The target is the protein component of ribonuclease P, the enzyme that trims precursor tRNAs, from Candidatus Woesebacteria. The site is a largely helical surface with adjoining loops, where hydrophobic side chains lie among charged ones.

Target sequence: MLSKENRLSAKDNFDRIKKEGKTFQAESFSAVLYKREDDQPIRIGIIISNKISKSAVARNRIKRILKEILLPNIALLKKGYSLIFLVKRKVILKTKEDLRLDMTILLEKMELKNEKNN

Starting nanobody: QVQLVESGGGLVQAGGSLRLSCAASESTLSFYAMGWFRQAPGPEREFVATIVVSVGYTYYRNSVKGRFTISRDNAKNTVYLQMNNMKPEDTAVYYCAASNLLLLRGSEYYAYWGQGTQVTVSS

Predicted structure:
Amino acid sequence: MLSKENRLSAKDNFDRIKKEGKTFQAESFSAVLYKREDDQPIRIGIIISNKISKSAVARNRIKRILKEILLPNIALLKKGYSLIFLVKRKVILKTKEDLRLDMTILLEKMELKNEKNN
Amino acid sequence: QVQLVESGGGLVQAGGSLRLSCAASESTLSFYAMGWFRQAPGPEREFVATIVVSVGYTYYRNSVKGRFTISRDNAKNTVYLQMNNMKPEDTAVYYCAASNLLLLRGSEYYAYWGQGTQVTVSS
Repeated sequence: MLSKENRLSAKDNFDRIKKEGKTFQAESFSAVLYKREDDQPIRIGIIISNKISKSAVARNRIKRILKEILLPNIALLKKGYSLIFLVKRKVILKTKEDLRLDMTILLEKMELKNEKNN
Repeated sequence: QVQLVESGGGLVQAGGSLRLSCAASESTLSFYAMGWFRQAPGPEREFVATIVVSVGYTYYRNSVKGRFTISRDNAKNTVYLQMNNMKPEDTAVYYCAASNLLLLRGSEYYAYWGQGTQVTVSS
């Protein structure tokens, strides 16, 4: 379970994040990365349309799996960002290990970690 | 207590090859990723290559891509680094490492480390 400070909530402007953020793609989901004007911890949201699955139970299971994958890594991610994951239809066919790999690929593309100057 | 043991280091002439092995004391599948770092004189360990052990996805430092190949044998709890067309700048102590974190290229993401094996490439 993500801690409250790491969750996007109703107080966050989701429409602004999606409109103004940078979009990155992976096979199972995309991510929208928005730089905020503060240094607060990263805030994360996961969106899955009922067009992906009409079952609320199935959608909640997918969200739970993605949160479990993210939880050990939250402290490593840069402060001052908001991040929305937009789940794609292919998620239904993926194992947890496939979703972990897609998450790795996406996080590396976003360069959310500190790297040595190149 | 997790132990990683490197072997296969030594002296090689430029253009030559070496194969490093890393044996884990427990199942390699208990980790997300295993990889190789190297340290020449200086404070930091440089990323070389990593493999996501369950699915076999590999990632390489650009300067070794095409020359080095990381592989795993999960039945033997072992990861390998095949180093071909070696250059003097490859000279370093090579460390095996393992991680349960999603990020792959930083030494700070790896919680388990071997003691290192010296690789020396003579010109």

All structures here are predicted, and every binding outcome is inferred from them rather than measured. Numbering runs sequentially along each chain, without an antibody scheme.

At the start, the binder's CDR3 lays four leucines, L101 to L104, across the site, while CDR1 and CDR2 reach the target helix carrying E97 and R100. Each design is built on, and compared with, the template: the best design so far.

Q: What does L103Y+R105K, in CDR3, do to the starting nanobody?

A: It comes out ahead in the prediction and becomes the template. Y103 keeps the leucine's contacts with target L107 and K113, reaches L76 and L77, and hydrogen-bonds to the K113 backbone. K105 retains the salt bridge to target E108 without the arginine's close approach to the like-charged K113. Binder S54 gains packing on target E97, while Y57 loses target I105 and L104 loses a backbone hydrogen bond to target E108. Fuller packing and less repulsion may both contribute.

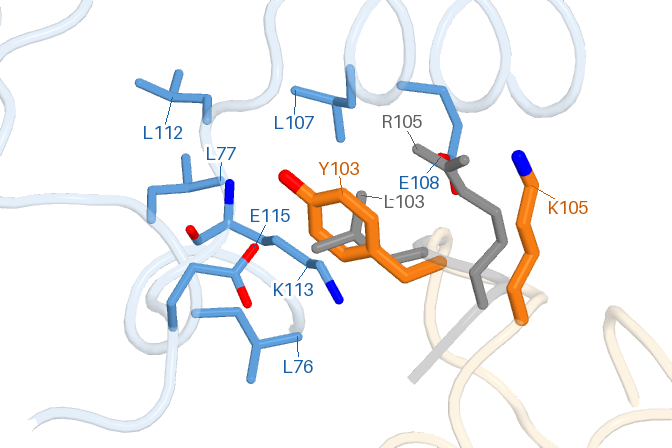
L103Y+R105K is shown near target L76, L77, L107, E108 and K113, with old side chains gray, new ones orange and target residues blue. Dashes in these pictures mark polar contacts in a single prediction; the description keeps to bonds found in a majority of the models.

Q: How does L102H+Y103H, also in CDR3, fare?

A: It is far less likely to bind, by the model, and has no reliable placement. In the template, binder L102 nestles against target I69, N73, R100, M103 and L107, with Y103 covering the adjacent leucines. Polar histidines probably suit this greasy patch poorly.

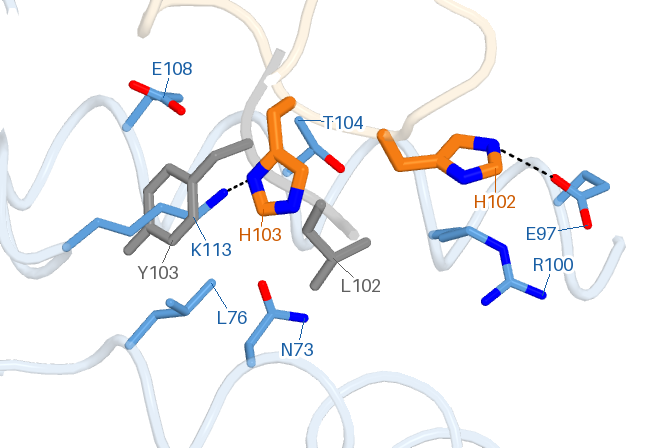
L102H+Y103H is shown with target N73, L76, R100, T104 and K113.

Q: What if the substitutions are hydrophobic, as in Y103I+L104F?

A: The design falls far behind in the prediction. Its position is uncertain, but isoleucine cannot make the tyrosine's hydrogen bond to target K113 and may not reach L76 and L77. Phenylalanine may be too bulky where binder L104 rests on target T104.

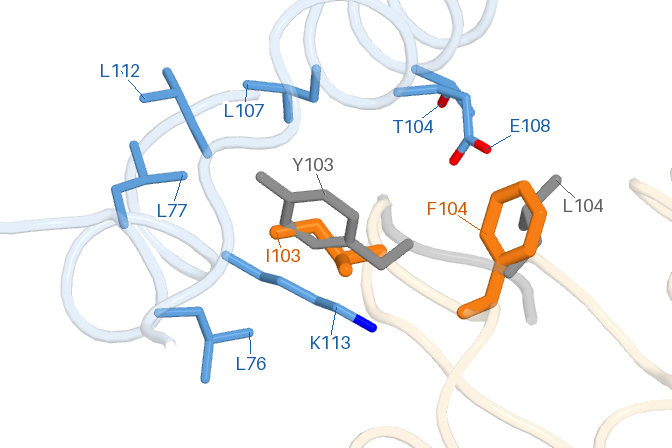
Y103I+L104F appears beside target L76, L77, T104 and L107.

Q: What comes of Y32H+K105H, spanning CDR1 and CDR3?

A: A much weaker binder is expected, with no dependable binding mode. Binder Y32 lies against target R100 and hydrogen-bonds to its backbone and to T104, while K105 pairs with target E108. Histidine, shorter and mostly uncharged, may fill neither role.

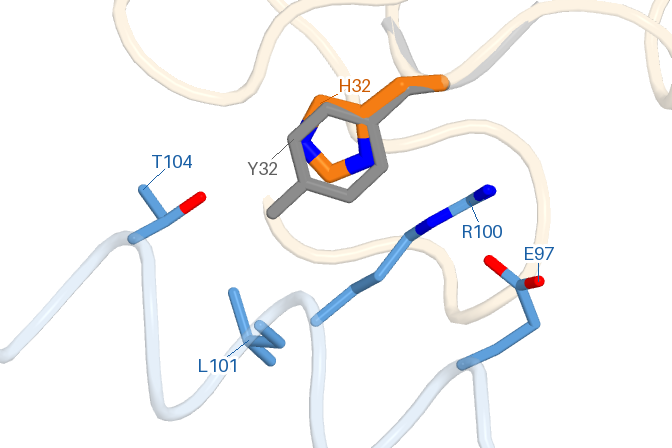
Y32H is overlaid on the template's pose near target E97, R100 and T104.

Q: How does L101P+Y109V, in CDR3, compare?

A: The modelled interface deteriorates sharply, leaving the new contacts unclear. In the template, binder L101 covers target P72 and L76, and Y109 covers target L76 and K113. Both replacements offer less surface, and proline may also distort the loop.

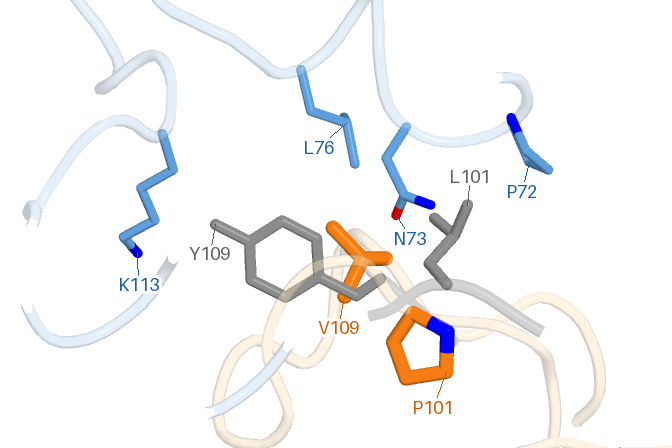
L101P+Y109V is laid onto the template's pose by target P72, L76 and K113.

Q: And L104R+Y109S, in the same loop?

A: It comes out far behind in the prediction, without a settled position. Arginine brings a charge where leucine meets target T104, and serine removes the ring lying on target L76 and K113. Lost hydrophobic cover is a plausible cause.

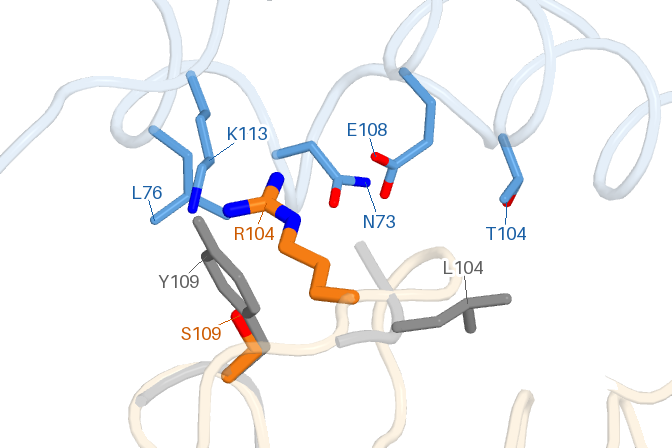
L104R+Y109S is superimposed on the template's pose with target L76, T104, E108 and K113.

Q: What happens with L102S+Y103W?

A: By the model, binding becomes much less likely, and no convincing complex forms. Serine probably leaves the leucine's place against target I69, M103 and L107 unfilled. Whether tryptophan alone could replace tyrosine on target L76 and L77 remains open.

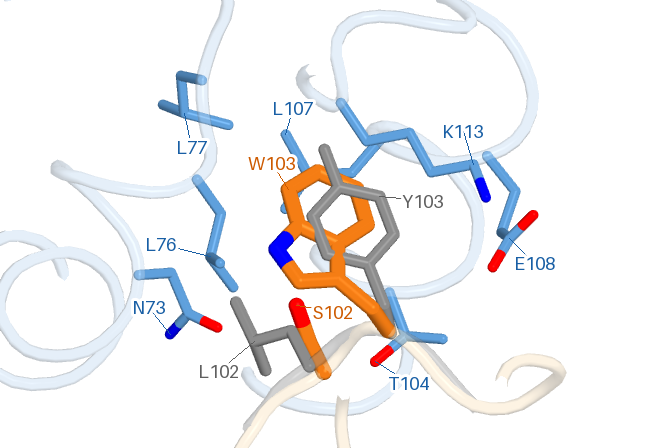
L102S+Y103W is set on the template's pose among target N73, L76, L77 and L107.

Q: Y32R+V55I+L102K alters all three CDRs; what is the result?

A: It is expected to be a far weaker binder, and its placement is unreliable. Lysine would carry a charge into the hydrophobic seat of binder L102, and arginine at 32 could repel target R100. V55I, beside target E97, is chemically milder, but its effect cannot be separated.

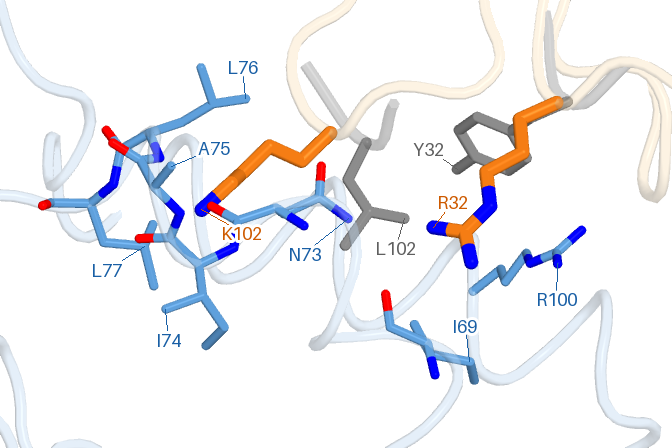
Y32R and L102K are overlaid on the template's pose near target I69, N73 and R100.

Q: Where does Y32F+S54L+L104P land?

A: It lands far behind in the prediction, with no trustworthy arrangement. The CDR1 and CDR2 substitutions remove hydroxyls where Y32 hydrogen-bonds to target R100 and T104, and S54 to target E97. Proline may also bend CDR3 where L104 meets target T104.

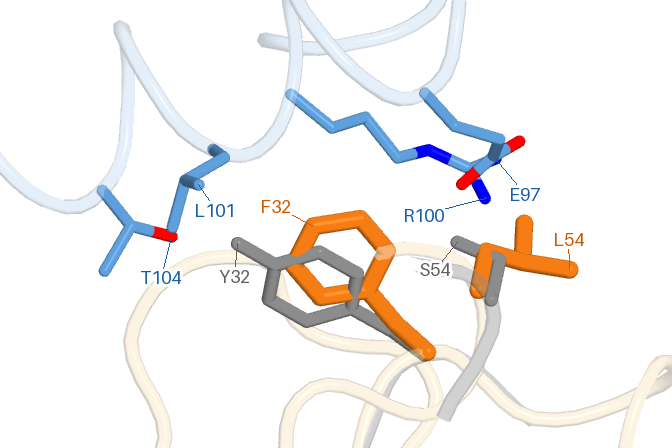
Y32F and S54L are laid onto the template's pose beside target E97, R100 and T104.

Q: What is the effect of Y57F+Y103F+Y109I, in CDR2 and CDR3?

A: The modelled interface improves, and this design becomes the template, with K105 carried along. F57 still rests on target L101. F103 keeps target L76, L77, L107 and K113 without the tyrosine's hydrogen bond, suggesting that the ring matters more than the hydroxyl. I109 holds target K113 but gives up L76. Meanwhile, binder E108 gains a salt bridge to target K113 and a contact with K116. No single substitution can be credited.

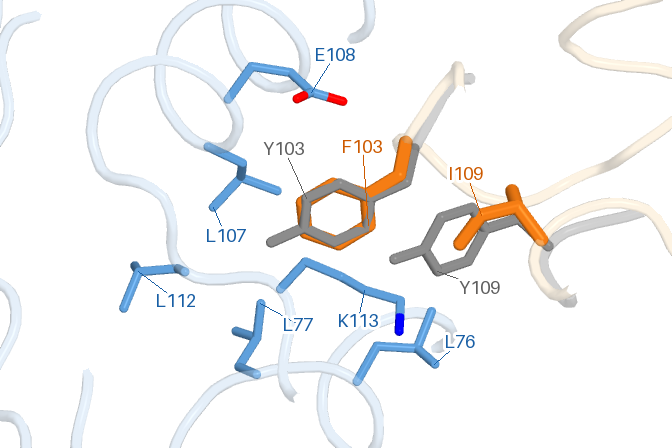
Y103F and Y109I are shown against target L76, L77, L107 and K113.

Q: How does this template respond to F103M+L104A in CDR3?

A: The design is much less likely to bind, by the model, which cannot place it reliably. Flexible methionine replaces the flat ring on target L76, L77 and L107, and alanine offers target T104 little surface. Hydrophobicity without the matching shape seems insufficient.

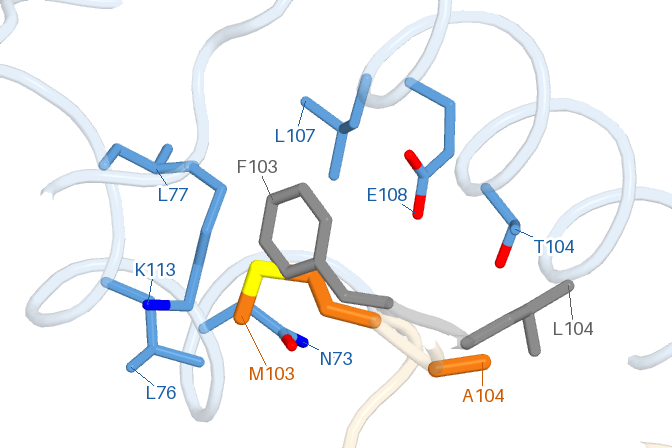
F103M+L104A is superimposed on the template's pose near target L76, L77, T104 and L107.

Q: What about L104M+E108A, both in CDR3?

A: The modelled interface deteriorates greatly. M104 still touches target T104, as leucine does. A108 loses the salt bridge to target K113 and the contact with K116, and only grazes target N118. The lost charge pair is the likelier cause, though methionine may contribute.

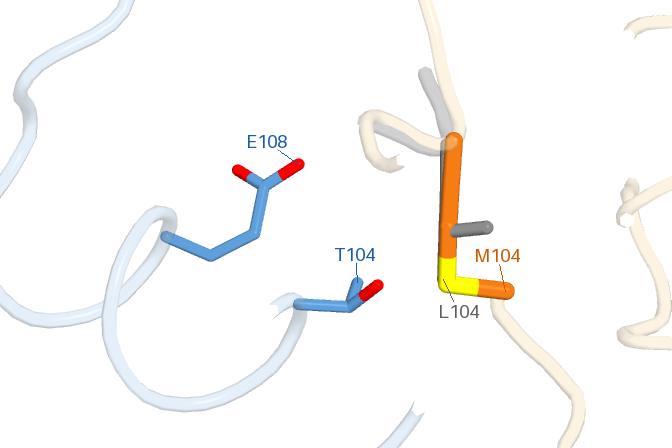
L104M is shown beside target T104 and E108.

Q: How does V55K+L101F+F103R, across CDR2 and CDR3, turn out?

A: Far weaker binding is expected, with no clear docking position. Lysine could in principle pair with target E97, which V55 touches. However, arginine at 103 would face the target's leucines and positive K113, and phenylalanine at 101 may crowd target P72 and L76.

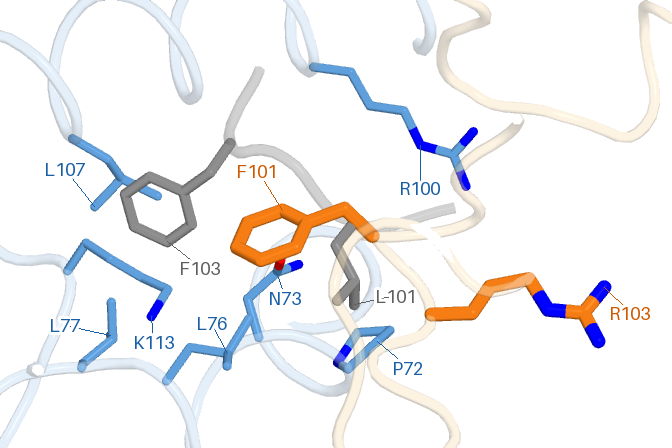
L101F and F103R are set on the template's pose with target P72, L76, L107 and K113.

Q: What does S54L+F57S+E108G do in those same loops?

A: It trails the template by a wide margin in the prediction. L54 touches target E97 but loses the hydrogen bond, and S57 meets target L101 with a much smaller side chain. G108 makes no lasting contact, giving up target K113 and K116. New packing of binder V55 on target L101 and binder I109 on target L76 apparently does not compensate.

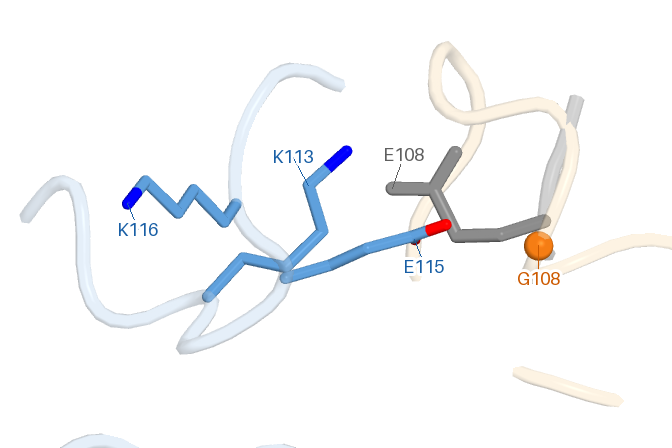
Binder E108G is shown near target K113, E115 and K116.

Q: How does Y32F+L102R, in CDR1 and CDR3, perform?

A: The model makes it far less likely to bind and finds no secure placement. Phenylalanine lacks the hydroxyl for hydrogen bonds to target R100 and T104. Arginine would probably bury a charge against target I69, M103 and L107, close to the positive R100.

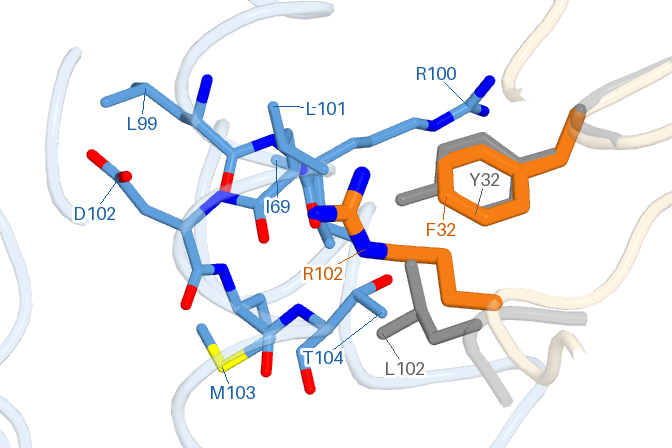
Y32F+L102R is overlaid on the template's pose among target I69, R100, M103 and T104.

The best design overall is Y57F+L103F+R105K+Y109I relative to the start. It comes out ahead of the starting nanobody in the prediction, and its interface is modelled with confidence.

Final sequence: QVQLVESGGGLVQAGGSLRLSCAASESTLSFYAMGWFRQAPGPEREFVATIVVSVGFTYYRNSVKGRFTISRDNAKNTVYLQMNNMKPEDTAVYYCAASNLLFLKGSEIYAYWGQGTQVTVSS

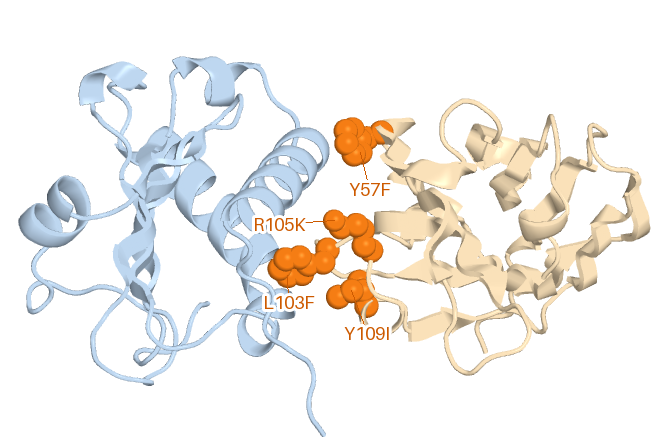
The final complex is shown with the target pale blue, the binder pale orange and side chains that differ from the start as orange spheres.

The predictions favor a hydrophobic CDR3 core: leucine at binder 102 against target I69, M103 and L107, phenylalanine or tyrosine at 103 over target L76 and L77, and flanking leucines at binder 101 and 104. Around it, they favor hydrogen bonds from binder Y32 to target R100 and T104 and from S54 to target E97, plus an acidic side chain at binder 108 facing target K113. Binder F57, K105 and I109 are compatible with this arrangement.

Designs fall behind in the prediction when they put polar, charged or proline residues into the core, replace binder L104, or strip the polar contacts at binder 32, 54 and 108. Because the substitutions always come in groups, each of these preferences is an inference from combinations.